# Engineering an antibody Fv against a DNA ligase BRCT domain

The target was the BRCT domain of DNA ligase from Sorangium cellulosum.

Target sequence: EAEGPLAGLTFCFTGAGARPRGELTHLVESSGGRVLNSVTKELNYLVIADVASTSSKAVKARKYGTKLITEDDLDKLIAERRGG

Starting Fv, numbered sequentially along each chain: VH: QVQLQQSDAELVKPGASVKISCKASGYDVTLYNMHWVKQKPEQGLEWIGYIIPDRGTTKYNEKFKGKATLTADKSSSTAYMQLNSLTSEDSAVYFCKMQWGGYWGQGTTLTVSS VL: DIVMTQSQKFMSTSLGNRVSVTCKASQNVNDYLAWFQQKPGQSPKTLIYSATTRASGVPDRFTGSGSGTDFTLTINNVQSEDLAEYFCQQYYRAPRTFGGGTKLEIK

A model of the two together, with the target as the first chain:
Amino acid sequence: EAEGPLAGLTFCFTGAGARPRGELTHLVESSGGRVLNSVTKELNYLVIADVASTSSKAVKARKYGTKLITEDDLDKLIAERRGG
Amino acid sequence: QVQLQQSDAELVKPGASVKISCKASGYDVTLYNMHWVKQKPEQGLEWIGYIIPDRGTTKYNEKFKGKATLTADKSSSTAYMQLNSLTSEDSAVYFCKMQWGGYWGQGTTLTVSS
Amino acid sequence: DIVMTQSQKFMSTSLGNRVSVTCKASQNVNDYLAWFQQKPGQSPKTLIYSATTRASGVPDRFTGSGSGTDFTLTINNVQSEDLAEYFCQQYYRAPRTFGGGTKLEIK
Repeated sequence: EAEGPLAGLTFCFTGAGARPRGELTHLVESSGGRVLNSVTKELNYLVIADVASTSSKAVKARKYGTKLITEDDLDKLIAERRGG
Repeated sequence: QVQLQQSDAELVKPGASVKISCKASGYDVTLYNMHWVKQKPEQGLEWIGYIIPDRGTTKYNEKFKGKATLTADKSSSTAYMQLNSLTSEDSAVYFCKMQWGGYWGQGTTLTVSS
Repeated sequence: DIVMTQSQKFMSTSLGNRVSVTCKASQNVNDYLAWFQQKPGQSPKTLIYSATTRASGVPDRFTGSGSGTDFTLTINNVQSEDLAEYFCQQYYRAPRTFGGGTKLEIK
């Protein structure tokens, strides 16, 4: 079990993004992260297609202070964390 | 500018507990795992574990379960390591280290002496 | 646990020379390998991560090579300030483990 750059971090997705949900799930998991089906207080990041989203997940995330990031932000996060 | 500032050296008696702090500045502490490392002159470096300050998720080297407890206070950007039931084998320099970017604290020397 | 072995505990060299510090992993760690420099009385400093990538501010005379199980840190044009102990570390799988260190002496 490799750690990977996202080790210890949890992610959830909402909305239709540029990439298929399965591809995004694979990206997170292959980078050592975990994908959750819902927004809970333990969630680190909600990956959101549109920062203005009013989805139920986005509302919960804002309520819990969960970090909201885009798909591009996810790519940047992985690149930044690659260095050990 | 990333900085990790650790608490001062400790001289303690066997059986006591100690809590070492590591205050982070210059970055969002919630974004990166904070690692702890033990160094003894004769035995090299040992990884103790990490904490992710955002939600308090921890992972421990099995050798240190029960010995070390990692916590964090994200409002003060400070990670902590408590060491319990101290013996002379716990005398060492302890470092905190930010997971990515290669930044280390200056080290905290713990001396356990009767 | 993945054991990291640095077979040379001590190395001695002269200014301007080239030295190589080796590190072997007991199993494949891909490129999840870092090199650290520790000068006497100081905390470690990261030199190399991902086996070959220099950390910010590290002189280009330090280079890392290898992948899988066999890794090398090469110091070209050795300078007096390179007097230090050098450690490798794998971060492929927990527990993260370090090599035993190689102390470089400069005449």

All structures and binding effects described here were computed, and however plausible, they remain unmeasured predictions.

## The CDR3 loops and their neighbors

The first step, heavy-chain W100→D / light-chain R96→Y, appeared to impair predicted binding. In the parent, W100 packed against target R81 and G83, while R96 formed a salt bridge with target E3 and a hydrogen bond to the G84 backbone. The mutant could not be placed reliably. Tyrosine cannot supply arginine's charge, but either mutation could have been responsible.

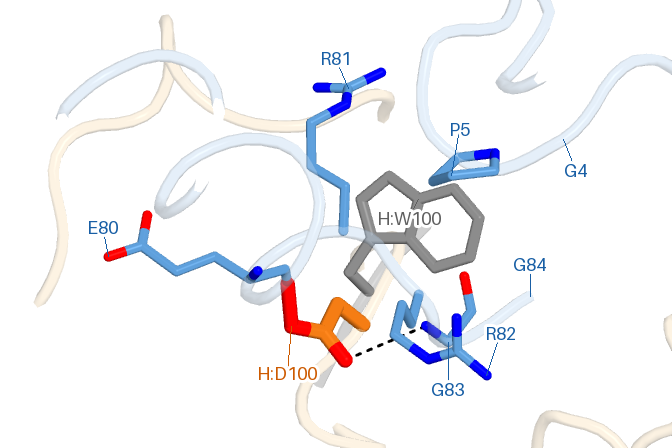
Heavy-chain W100→D near target E80 to G84, with the old side chain gray, the new one orange and target residues blue. The close-ups each come from a single predicted structure, whose polar contacts are dashed; a bond that most other predictions lack is treated as absent in the text.

Heavy-chain Y50→F / G101→Q / light-chain R96→Q yielded a binder predicted to grip the target far less firmly than the parent. Y50 had only grazed target E3, A7 and G8, and G101 had no stable contact. Again the binding geometry was uncertain. Both steps had removed the charge of R96, which suggested, without proving, that its salt bridge mattered.

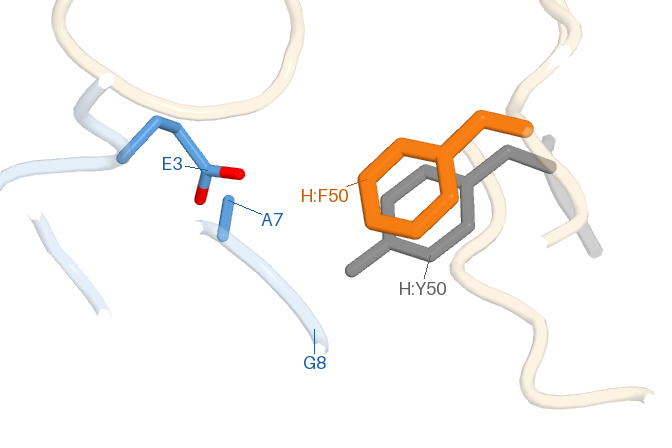
Heavy-chain Y50→F with target E3, A7 and G8.

For the binder carrying heavy-chain T30→I / Q99→G, the computed association was strongly disfavored relative to the parent. T30 had hydrogen-bonded to target K67, and Q99 had rested against target G84. Isoleucine lacks a hydroxyl, and glycine removes the side chain and can loosen a loop, but no dependable model of the complex emerged to separate these effects.

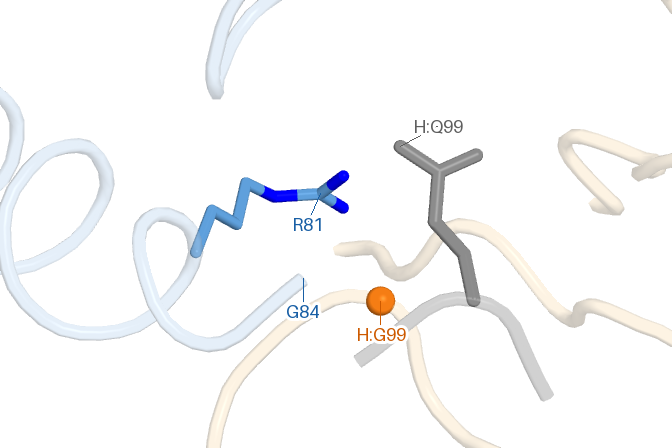
Heavy-chain Q99→G with target R81 and G84.

With heavy-chain D28→E / T57→L / W100→N, the modelled complex seemed more loosely bound. N100 hydrogen-bonded to the backbone of target E80 and G83 and packed against E80 and R81. L57 turned a glancing contact with target G8 into packing, light-chain Y32 reached target G4, and E28 lost the faint contact of D28 with target K67. The added contacts thus did not explain the outcome.

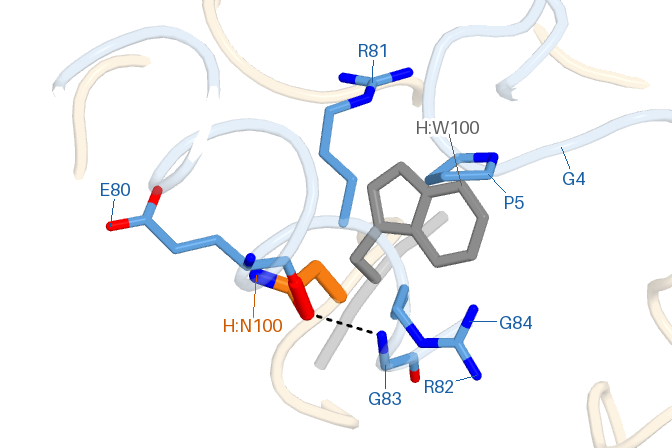
Heavy-chain W100→N with target G4, P5 and E80 to G84.

The binder bearing heavy-chain D54→Y / W100→R was predicted to engage the target about as tightly as the parent. R100 exchanged tryptophan's packing for a salt bridge with target E80, while position 54 gave up its hydrogen bond to target N44 for one to the G65 backbone. Heavy-chain K59 also paired with target E3, and Q99 bonded to the backbone of target P5 and R81. Gains and losses may have cancelled, and the starting design remained the parent.

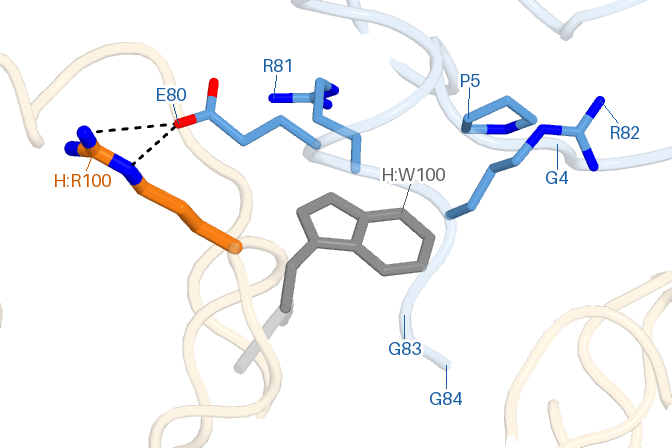
Heavy-chain W100→R with target G4, P5 and E80 to G84.

Heavy-chain V29→T / G101→T appeared to improve predicted binding greatly, and both mutations were carried forward. Neither position touched the target consistently, before or after. Instead, heavy-chain L31 gained packing against target N44, heavy-chain R55 bonded to the target Y64 backbone, and light-chain S50 bonded to the target R82 backbone. The effect was presumably indirect, perhaps through loop shape, since threonine restricts a backbone much more than glycine does.

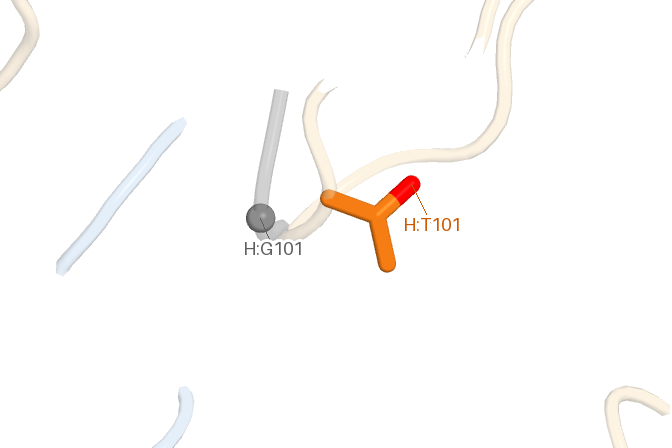
Heavy-chain G101→T, with no target residue near enough to be drawn.

Heavy-chain W100→R / light-chain Y91→F yielded a binder expected to grip more firmly, and it became the parent. R100 again traded broad packing, here on target P5 and R81 to G84, for a salt bridge with E80. Y91 had rested on target G83 and G84, whereas F91, lacking the hydroxyl, packed against G4, P5, R82 and G84 and made a main-chain hydrogen bond with G4. Heavy-chain Y32 gained target E80 and Y50 gained target A7, although R55 lost some packing and light-chain S50 lost its new bond. The charge pair and the reseated ring may both have contributed.

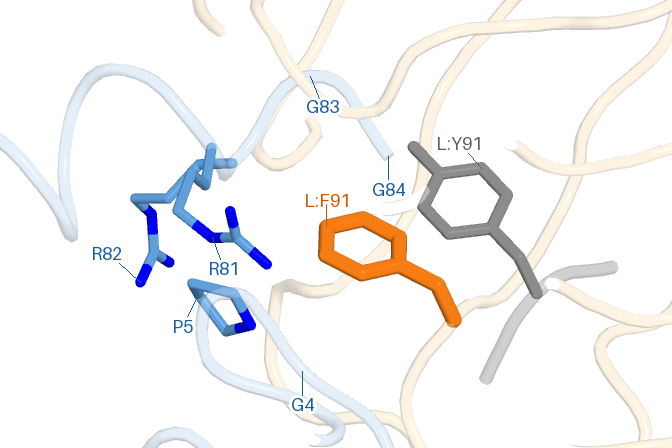
Light-chain Y91→F with target G4, P5 and R81 to G84.

## Heavy-chain CDR1 and the surrounding contacts

For the binder carrying heavy-chain Y32→G / Y50→L, the predicted association was strongly disfavored. Y32 had packed against target E80 and R81 and hydrogen-bonded to E80. Y50 had covered target A7 and G8 and bonded to the G8 backbone. The mutant had no trustworthy placement, plausibly because neither replacement offered tyrosine's combination of a flat ring and a hydroxyl.

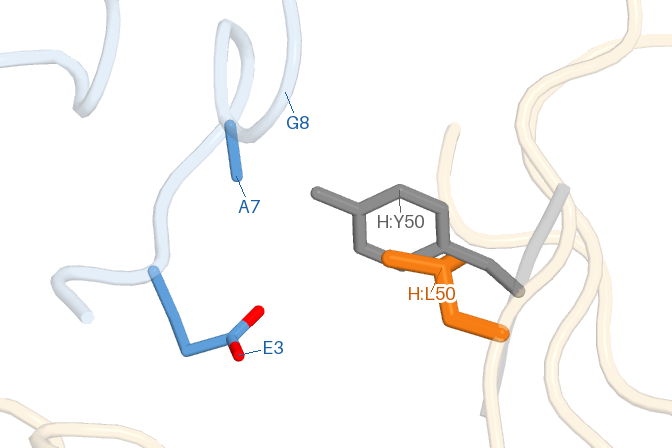
Heavy-chain Y50→L with target E3, A7 and G8.

With heavy-chain Y32→L / T57→I, the modelled complex seemed more loosely bound. L32 merely brushed target R81 and no longer held E80, while position 57 stayed marginal to target G8. Heavy-chain Y27 picked up a bond to E80 and R55 regained packing on target E42, but D54 and R55 lost bonds to target N44, L43 and Y64. Hydrophobic bulk alone was apparently a poor substitute for Y32.

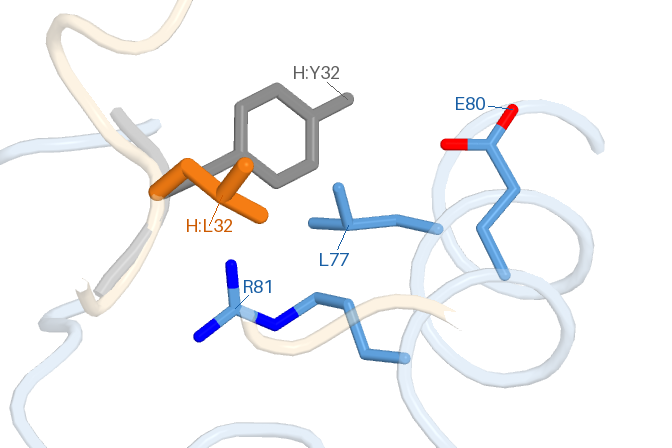
Heavy-chain Y32→L with target L77, E80 and R81.

The binder bearing heavy-chain L31→A / light-chain A94→R was predicted to engage the target less tightly than the parent. Alanine kept the main-chain bond to target R81 but lost leucine's packing against target N44, Y45 and K67. Heavy-chain D54, R55 and K59 also lost hydrogen bonds. R94, in CDR3, added a salt bridge with target E3 and a bond to the A2 backbone, so the truncated leucine was the likelier cause.

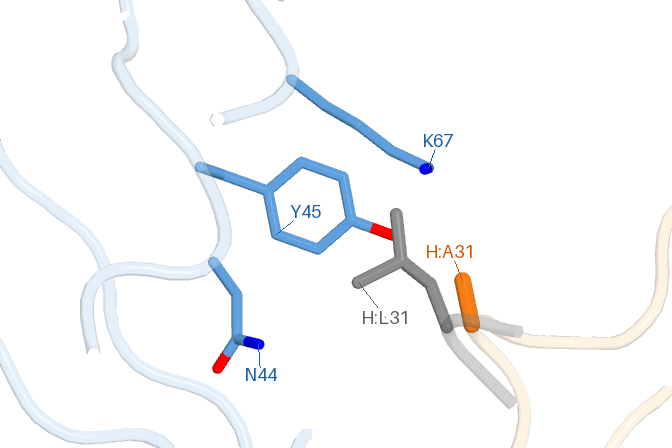
Heavy-chain L31→A with target N44, Y45 and K67.

## The light chain and the target's two ends

Heavy-chain R100→Y / light-chain Y32→N / Y92→W appeared to impair predicted binding. Y100 packed against target E80 and R81 but could not form the salt bridge. Light-chain N32 lost the tyrosine's packing on target G4 and P5 and its bond to the S30 backbone. Heavy-chain Y32 and Y50 also released target E80 and A7, respectively. Because W92 preserved the main-chain bond with target E3, the other mutations were more plausible causes.

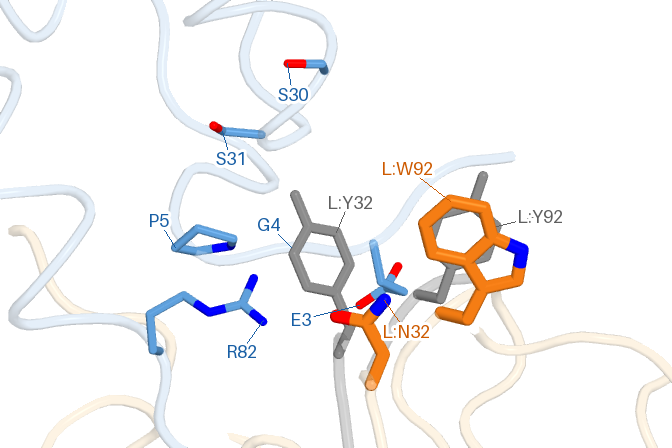
Light-chain Y32→N / Y92→W with target E3, G4, P5, S30, S31 and R82.

Light-chain Y92→A / R93→I yielded a binder predicted to grip about as firmly as the parent, which was retained. Even alanine maintained the main-chain bond from position 92 to target E3. R93 had packed against target E1 and A2, whereas I93 only skimmed E1 and E3. Neither original side chain seemed essential.

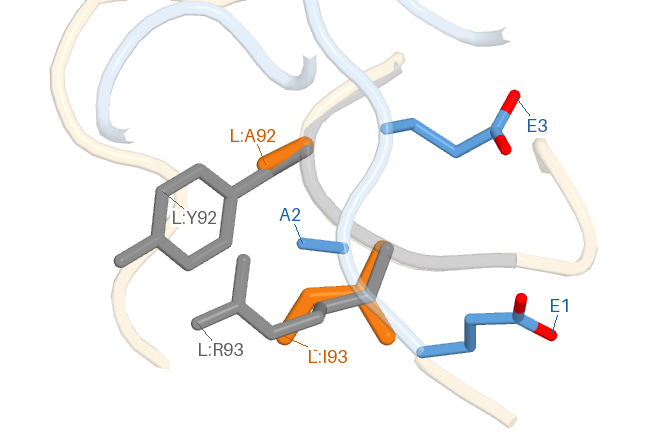
Light-chain Y92→A / R93→I with target E1, A2 and E3.

## Heavy-chain CDR2 and the acidic residues

For the binder carrying heavy-chain R55→K / T101→R / light-chain A94→S, the computed association was favored, and all three mutations entered the parent. K55 kept the bond to the target K41 backbone and packed against E42, but lost arginine's bonds to L43 and Y64. Where T101 had grazed target E80 and G83, R101 made a main-chain bond with E80. S94 retained the main-chain bond with target E1 and extended its packing from E3 to E1. Extra positive charge near target E80 may have helped, although R101 formed no salt bridge and no mutation was tested alone.

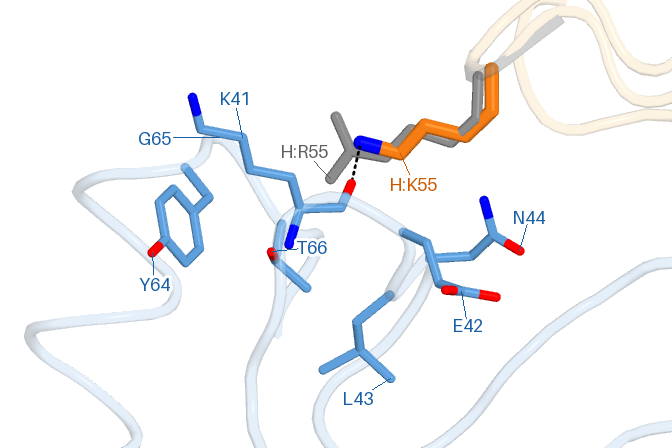
Heavy-chain R55→K with target K41 to N44 and Y64 to T66.

With heavy-chain K59→Y / light-chain S50→E, the modelled complex seemed far more loosely bound. Y59 packed against target E1 but lost lysine's salt bridge with E3 and its bond to the A2 backbone. E50 formed a salt bridge with target R82 at the expense of serine's main-chain and side-chain hydrogen bonds there. Light-chain S94 gained a bond to target E3, but heavy-chain K55, Q99 and light-chain F91 each lost contact. The new charge pair apparently could not offset these losses.

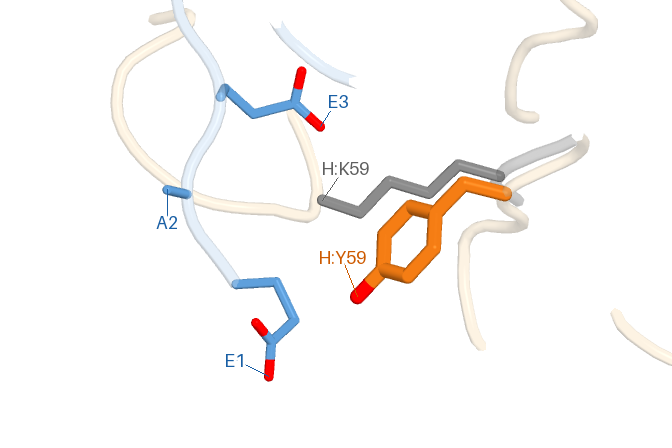
Heavy-chain K59→Y with target E1, A2 and E3.

The binder bearing heavy-chain K59→N / light-chain Y49→I / S94→R was predicted to engage the target about as tightly as the parent, and it was not adopted. N59 made no lasting contact, but R94 supplied a salt bridge with target E3, possibly replacing that of K59. In the framework, I49 packed against target R82 and G83 as tyrosine had.

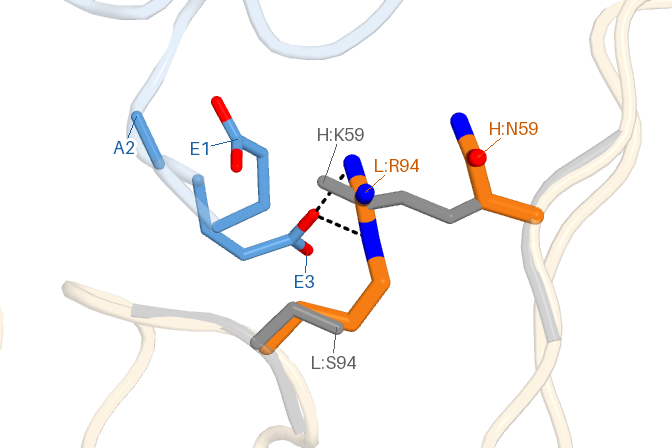
Light-chain S94→R and heavy-chain K59→N with target E1, A2 and E3.

## What the target favors

The best design carried heavy-chain V29→T / R55→K / W100→R / G101→R and light-chain Y91→F / A94→S. Its interface was modelled with confidence, and its predicted binding was far better than that of the starting Fv.

Final sequence: VH: QVQLQQSDAELVKPGASVKISCKASGYDTTLYNMHWVKQKPEQGLEWIGYIIPDKGTTKYNEKFKGKATLTADKSSSTAYMQLNSLTSEDSAVYFCKMQRRGYWGQGTTLTVSS VL: DIVMTQSQKFMSTSLGNRVSVTCKASQNVNDYLAWFQQKPGQSPKTLIYSATTRASGVPDRFTGSGSGTDFTLTINNVQSEDLAEYFCQQFYRSPRTFGGGTKLEIK

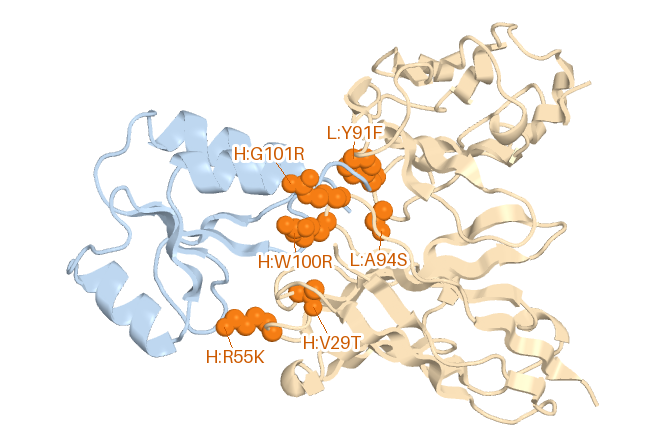
The final complex, with the target pale blue, the binder pale orange and side chains that differ from the start as orange spheres.

The predictions favored a binder that held both ends of the target, with positive charge facing E3 and E80. Light-chain R96 and heavy-chain K59 paired with target E3, and arginine at light-chain 94 seemed able to stand in for the lysine. Heavy-chain R100 paired with target E80, supported by a tyrosine at heavy-chain 32.

Around the target's small, backbone-exposing residues, the models favored aromatic rings and hydrogen-bonding groups: heavy-chain Y50 at A7 and G8, light-chain Y32 and F91 at G4 and P5, heavy-chain Q99 along G4, P5 and R81, and light-chain S50 at R82. Heavy-chain L31 provided hydrophobic packing against target N44, Y45 and K67. Light-chain 49, 92 and 93 appeared tolerant, while heavy-chain 29 and 101 may have mattered through loop shape.

The predictions disfavored removing the charge at light-chain 96, shrinking heavy-chain L31, Q99 or the contacting tyrosines at 32 of either chain and heavy-chain 50, and placing an acid at heavy-chain 100 or light-chain 50. Since every step combined mutations, these preferences remained inferences.